Designing a nanobody against a bacterial carrier domain

The target is a carrier domain-containing protein from Gammaproteobacteria, and the sequence used here may be just one domain of it. The site is a mostly helical surface with adjoining loops, mixing hydrophobic and acidic side chains. None of the structures or effects below has been tested experimentally; all are model-based predictions.

The target sequence is: MTILMKVSEIIRDVLDEELDITMGTSASDAEDWDSLANIQIIDAIEKEFDINLSIKDIDVLNKAGNVGATIDLIRYRMTS

The starting nanobody, 115 residues long, is: QVQLVESGGGLVQAGGSLRLSCAASGFTSPNRIAAWYRQAPGKEREWVAAINVESGKTKYADSVKGRFTISRDNAKNTVYLQMNSLKPEDTAVYYCYVLSDDKYWGQGTQVTVSA

Backbone model:
């Protein structure tokens, strides 16, 4: 599975929604994608990719960041 | 200096209850999220429950919904996990987590549920 496919599955599962997820998708695109959902999403991402995300990284999903930016951070942390 | 001190763990029979506490001190920035995680022997840490400090909204893992309740006493800066109808599969070290200006973890408290 691609990184986008894995991240999309995580987000849909946490939100319990059939949200259409693309590189441009952000937390503002879903009402239930709040700070609590983000903690769950971050935990699942860290486990799936065996990485550790910093507070700044966490804010990518909390604020005007998007799935594409999140995937870039995942790739970066996987090689760091 | 920031400290998270868990208490309330122990040995309990299946069907029993325990209440975990996590007292937070030393923070100079607002706590944003408080949560409980757990890690059973030979397993990865898993998220259990979280509370948004400002709004009081809560969220639970499916495995504990209806049995566990997270709450917070803002005056004491303490978060709680009420665990009811405990099962052997709930056996784990339970960790307090606080998101503030950084990610902070407690030392963990052991919960053991005997059949």
């Amino acid at each position: 599975m691609t990184i986008l496919m894995k991240v999309s599955e995580i987000i849909r599962d946490v939100l319990d929604e059939e949200l259409d997820i693309t590189m441009g998708t952000s937390a503002s695109d879903a009402e239930d994608w709040d700070s609590l959902a983000n903690i769950q999403i971050i935990d699942a991402i860290e486990k799936e990719f065996d990485i550790n995300l910093s507070i700044k990284d966490i804010d990518v999903l909390n604020k005007a960041g998007n799935v594409g930016a999140t995937i870039d951070l995942i790739r970066y942390r996987m090689t760091s | 200096q920031v400290q998270l001190v868990e208490s309330g763990g122990g040995l309990v029979q299946a069907g029993g209850s325990l209440r975990l506490s996590c007292a937070a001190s030393g923070f100079t920035s607002p706590n944003r999220i408080a949560a409980w995680y757990r890690q059973a022997p030979g397993k990865e840490r898993e998220w259990v429950a979280a509370i948004n400090v400002e709004s009081g909204k809560t969220k639970y893992a499916d495995s504990v919904k209806g049995r566990f309740t997270i709450s917070r006493d803002n005056a004491k800066n303490t978060v709680y996990l009420q665990m009811n109808s405990l099962k052997p599969e709930d056996t784990a070290v339970y960790y307090c987590y606080v998101l503030s200006d950084d990610k902070y973890w407690g030392q963990g408290t052991q919960v053991t549920v005997s059949a």

Residues are numbered sequentially along each chain, without an antibody numbering scheme. At the start, the binder's I33 lies against target S35, L36 and I39, and its L99 against target I55 and I58. Binder R32, R45, K57 and K103 form salt bridges with the target's acidic residues.

All changes are made in the binder. Each mutant is compared with the parent sequence, the best design so far, and replaces it only if predicted to be better.

The K57W/L99W variant is predicted to show greatly reduced binding to the target. In the parent sequence, K57 in CDR2 pairs with target D34, and L99 in CDR3 rests on target I55 and I58. Tryptophan cannot replace the charge and may be too large for the leucine's place. The mutant has no reliable pose, and either change could be responsible.

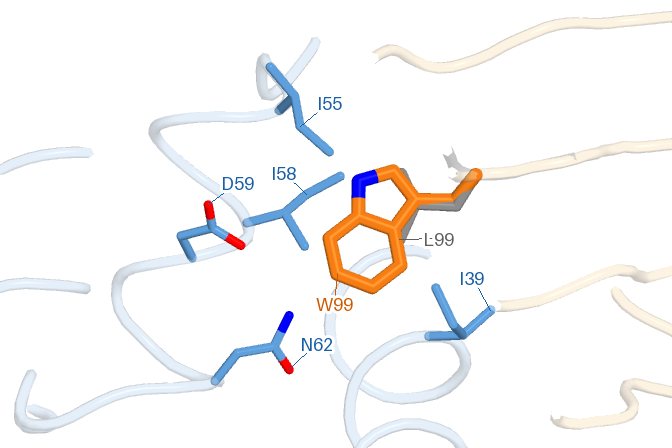
L99W is shown near target I39, I55 and I58, with the old side chain gray, the new one orange and target residues blue. Throughout, dashed lines are the polar contacts of just the one model drawn; the text goes by what most predictions agree on, which may be fewer bonds.

All told, the R32L variant is expected to bind much more weakly. Leucine removes the salt bridge from this CDR1 position to target D59, and no dependable complex emerges. That bridge need not be the explanation, since arginine could also influence the loop's shape or the binder's overall charge.

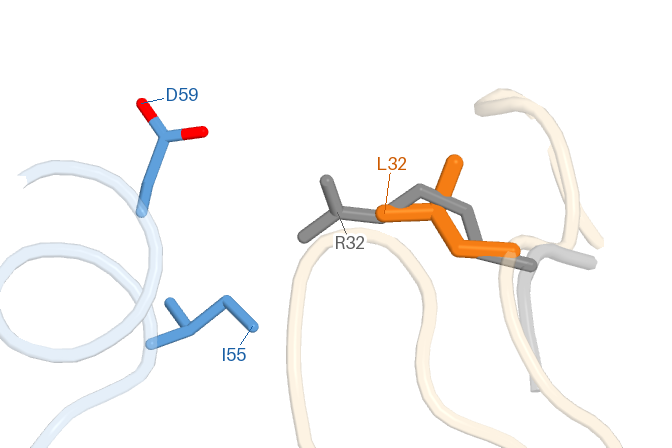
R32L is shown with target I55 and D59.

If R32I/N52S is engineered into this binder, the target is predicted to find it a far looser partner. Position 32 again turns hydrophobic, while binder N52 in CDR2, which hydrogen-bonds to target S35 and touches L36, is shortened. The pose becomes uncertain. Since R32L alone has a similar effect, this says little about the serine.

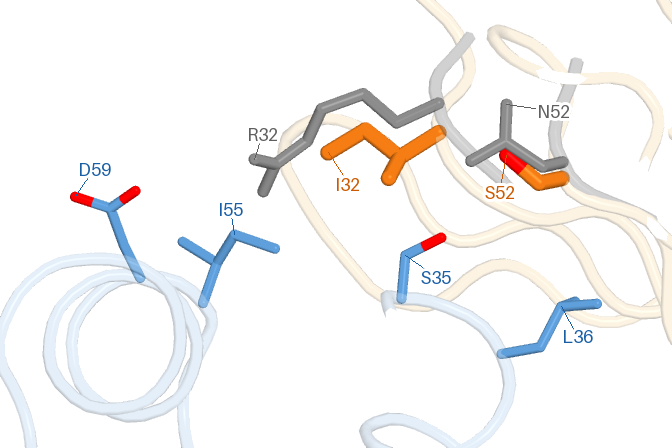
R32I and N52S are shown with target S35, L36, I55 and D59.

The N52S/K57A/Y97T/D101L variant shows sharply reduced binding in the model. The CDR2 changes trim side chains that engage target D34, S35 and L36, whereas Y97 and D101 in CDR3 only graze the target. Lost CDR2 contacts are a plausible cause, but without a trustworthy pose the changes cannot be separated.

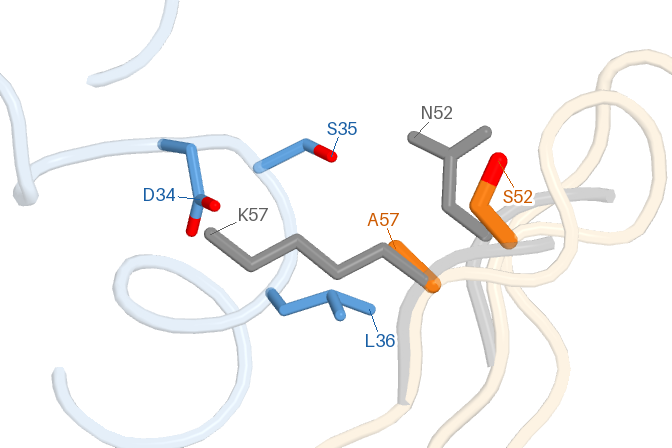
N52S and K57A are shown with target D34, S35 and L36.

Overall, the D102P variant is predicted to bind more weakly. D102 only brushes target I55, so lost contacts hardly explain why the mutant lacks a settled pose. Proline restricts the backbone and may distort CDR3 right beside binder K103.

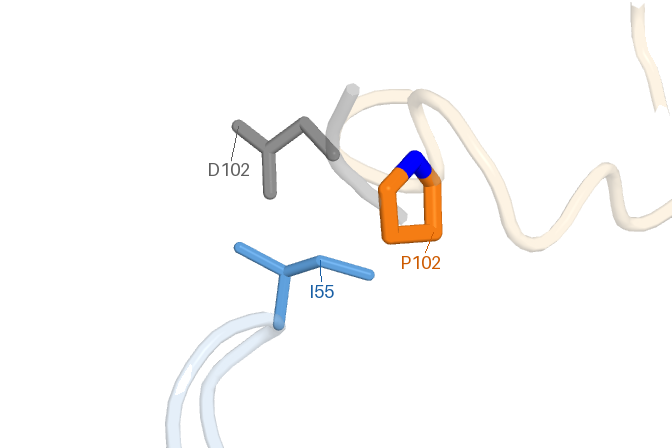
D102P is shown beside target I55.

With T58M/D102W/K103H engineered in, the binder is expected to be a much looser partner. T58 and D102 are peripheral, but K103 forms a salt bridge with target E46, hydrogen-bonds to target N52 and the L53 backbone, and lies along I58. Histidine is shorter and mostly uncharged, which makes it the likeliest suspect, although no convincing pose is available to check this.

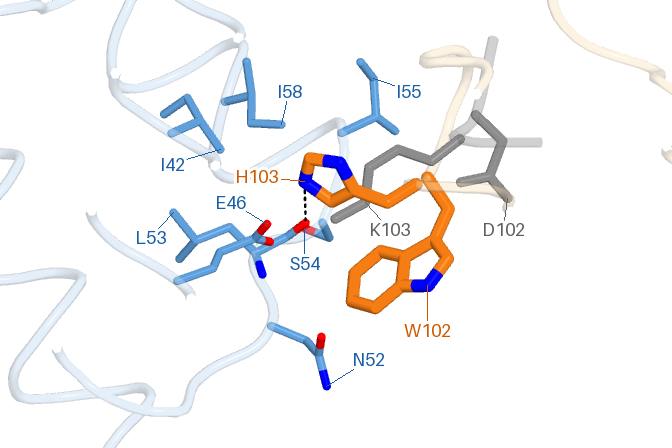
D102W and K103H are shown with target E46, N52, L53, I55 and I58.

The A50G/Y97R variant is predicted to show improved binding and becomes the parent sequence. Y97 only skims target I39 and I58, but R97 forms a salt bridge with target D43. Binder Y37 also gains a hydrogen bond to D43 and binder E44 pairs with target K47, while K103 loses its bond to target N52. Position 50 stays at the fringe of target L36. The new charge pairing probably drives the gain, though it is not tested alone.

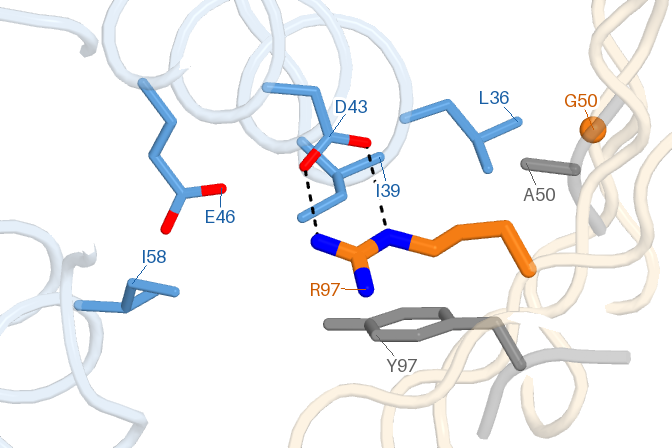
A50G and Y97R are shown with target L36, I39, D43, E46 and I58.

On balance, the D102G variant binds more strongly in the model, and it is carried forward. Glycine, like aspartate, scarcely meets target I55, and binder K59 stops packing against target Q40, so the contacts do not explain the gain. Given the proline result, CDR3 may benefit from flexibility here. Removing a negative charge near an acidic target may also help.

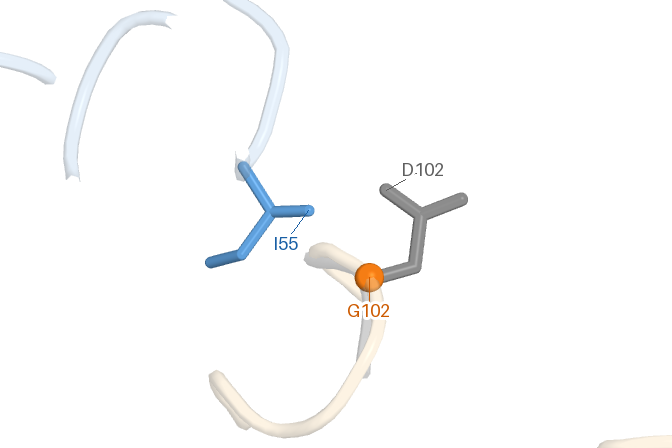
D102G is shown beside target I55.

If A35L is introduced, the target is expected to find the binder a looser partner. A35 in CDR1 has no lasting contact, whereas leucine reaches target I39. However, binder K59 loses touch with target A37. The larger side chain may shift the fit, so an added hydrophobic contact is no guarantee of progress.

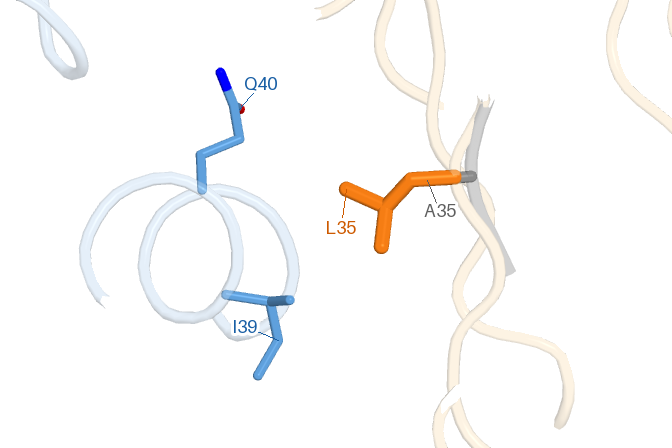
A35L is shown with target I39 and Q40.

The I33D/A35L variant shows reduced predicted binding. Binder D33 keeps packing on target L36 and I39 and adds hydrogen bonds to S35 and the L36 backbone, while binder L35 meets L36 and I39. Elsewhere, K57 switches from target D34 to D32, binder N52 bonds to D34, and R45 gains a backbone hydrogen bond with target K47. Against this, binder R32 loses target D59 and K59 loses target A37. In this parent sequence, the exchange apparently does not pay.

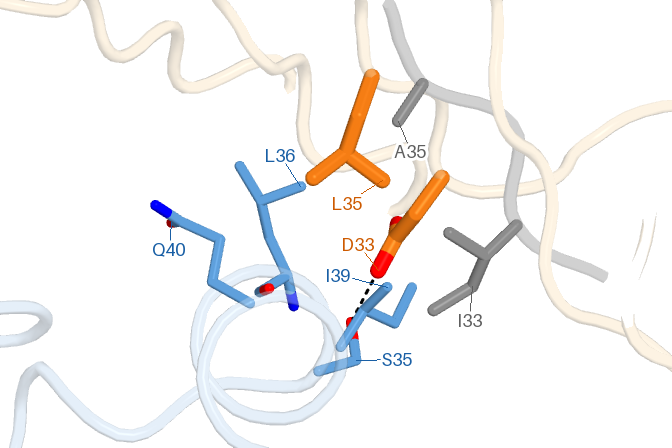
I33D and A35L are shown with target S35, L36, I39 and Q40.

Taken together, the I51N/L99I/S100A/D101E changes are predicted to strengthen binding, and this mutant becomes the parent sequence. L99 by now touches target I39 and I55, and isoleucine keeps only I39. Position 51 remains marginal to target L36, as do 100 and 101 to target I55. No new contact accounts for the gain, which may come from loop shape.

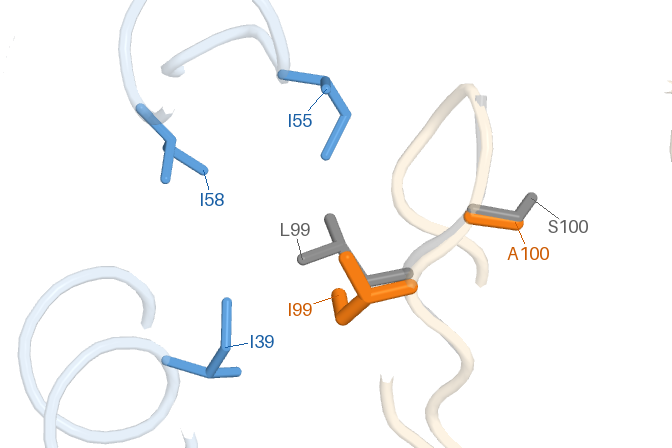
L99I and S100A are shown with target I39, I55 and I58.

If I33D/A35L/A100S is built into this parent sequence, the target is predicted to find it a tighter partner, and the changes are kept. Binder D33 again hydrogen-bonds to target S35 and the L36 backbone, binder L35 covers L36 and I39, and S100 stays peripheral. K57 pairs with target D32, binder N52 trades target S35 for D34, and K103 regains target N52. The bridge from binder R32 to target D59 is lost, as is W47's contact with target L36.

This mutant differs from the earlier I33D/A35L mutant only by I51N/L99I/D101E, so the value of the CDR1 pair seems to depend on its surroundings. Perhaps I99 leaves L35 a better fit around target I39.

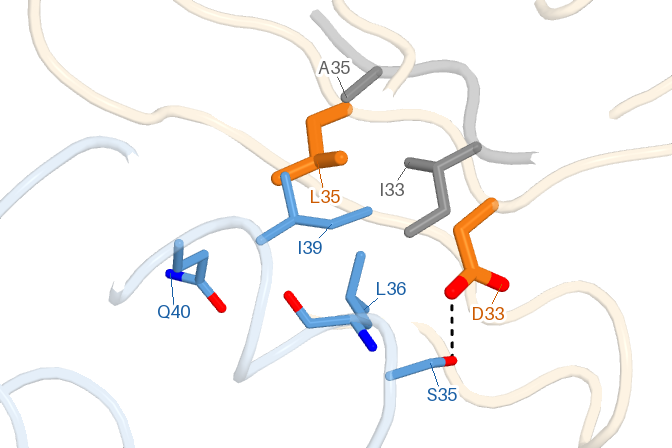
I33D and A35L are shown with target S35, L36, I39 and Q40.

The L35A/K103R variant is computed to show greatly reduced binding. Alanine withdraws the side chain covering target L36 and I39, and arginine alters the group held among target E46, N52 and L53. Either could explain the absence of a credible pose.

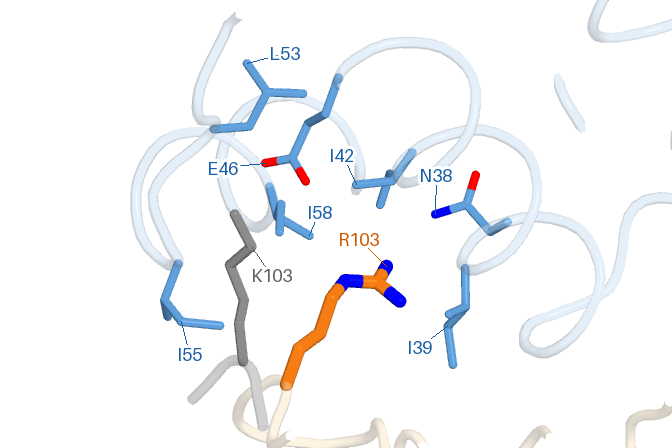
K103R is shown with target I39, I42, E46, L53, I55 and I58.

All told, the R32Y variant is expected to bind much more weakly. Binder R32 no longer has a stable target contact, yet replacing it leaves the pose unresolved. Contacts cannot explain this. Together with the leucine and isoleucine mutants, it suggests an indirect role for arginine, through charge or loop conformation.

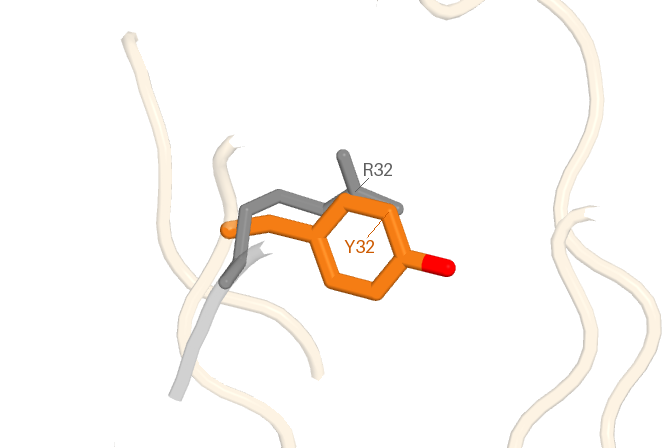
R32Y is shown with no target residue close enough to be drawn.

With K57R/G102F engineered in, the binder is predicted to be a far looser partner, with no well-defined pose. Arginine keeps the charge that K57 offers target D32 but changes its geometry. Phenylalanine puts a large ring at the edge of target I55. Losing the flexible glycine would fit the other results at 102, but neither change is isolated.

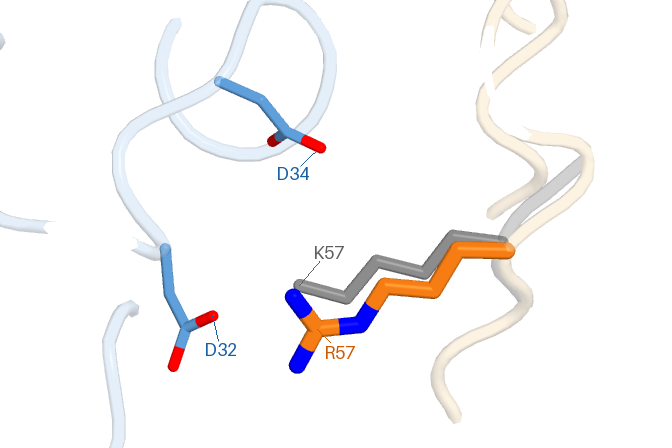
K57R is shown with target D32 and D34.

The K103R variant shows steeply reduced binding in the model, again without a reliable pose. This change alone is thus enough to account for the L35A/K103R result. Lysine's compact amino group reaches target E46, N52 and the L53 backbone while its chain lies on I55 and I58. Arginine's broad, flat tip presumably cannot do the same despite its matching charge.

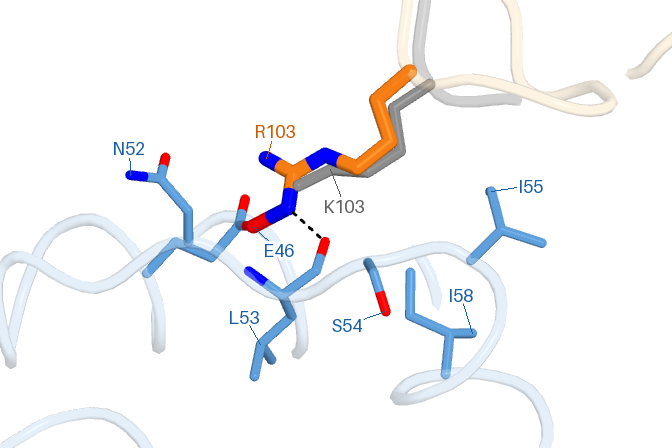
K103R is shown with target E46, N52, L53, I55 and I58.

Overall, the D33F/N51Q/K59R/I99P variant is predicted to bind far more weakly. Phenylalanine cannot make D33's hydrogen bonds, and proline replaces the side chain resting on target I39. Arginine may disturb K59's bonds to target Q40 and the V14 backbone, while N51 has little contact to lose. The placement is too uncertain to apportion the loss.

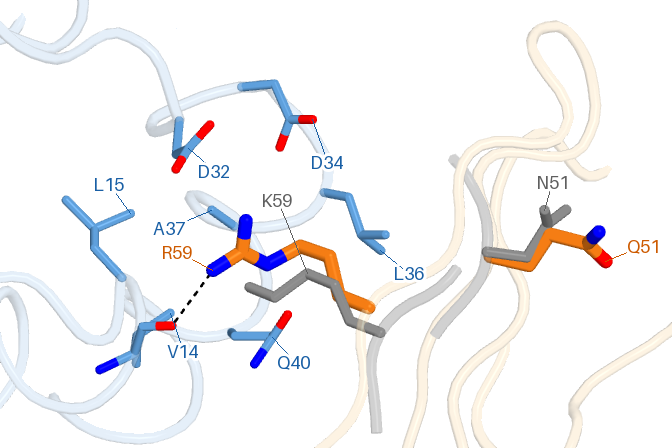
N51Q and K59R are shown with target V14, D32, D34, L36, A37 and Q40.

If D33F/K57Y/K59W is engineered into the binder, the target is expected to find it a much looser partner. Aromatic rings replace the charged groups that engage target S35, D32, Q40 and the backbone of V14 and L36. No firm pose results, which suggests that the rim around target L36 suits polar partners better than added bulk.

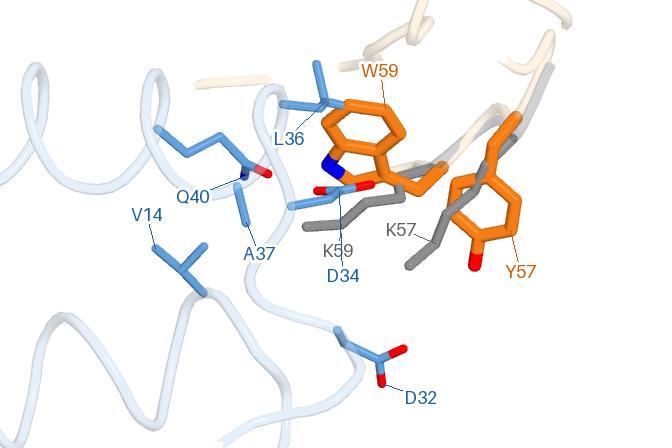
K57Y and K59W are shown with target V14, D32, D34, L36, A37 and Q40.

The best design carries I33D/A35L/A50G/I51N/Y97R/L99I/D101E/D102G. It is predicted to bind far better than the starting nanobody, and its interface is modelled with confidence.

Its sequence is: QVQLVESGGGLVQAGGSLRLSCAASGFTSPNRDALWYRQAPGKEREWVAGNNVESGKTKYADSVKGRFTISRDNAKNTVYLQMNSLKPEDTAVYYCRVISEGKYWGQGTQVTVSA

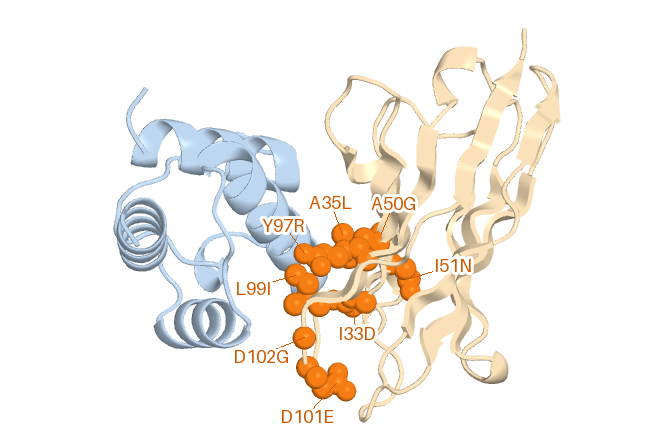
The final complex is shown with the target pale blue, the binder pale orange and the side chains that differ from the start as orange spheres.

For this target, the predictions favor moderate aliphatic side chains over the hydrophobic patch at L36 and I39, supplied by binder L35 and I99. Around it they favor polar partners: binder D33 for target S35 and the L36 backbone, binder N52 for target D34, and binder K59 for target Q40 and the V14 backbone. D33 and L35 are favored only alongside I51N/L99I/D101E. The framework contributes too, with Y37 on target D43, E44 on target K47 and W47 on target Q40.

The target's acidic residues are best met by positive charges, with binder K57 facing D32, R97 facing D43 and K103 facing E46. Position 103 appears to need lysine specifically. The predictions also favor glycine at binder position 102 and arginine at 32, although neither makes a substantial final contact. They argue against proline in CDR3, against aromatic replacements for the polar rim residues, and against assuming that arginine can stand in for lysine.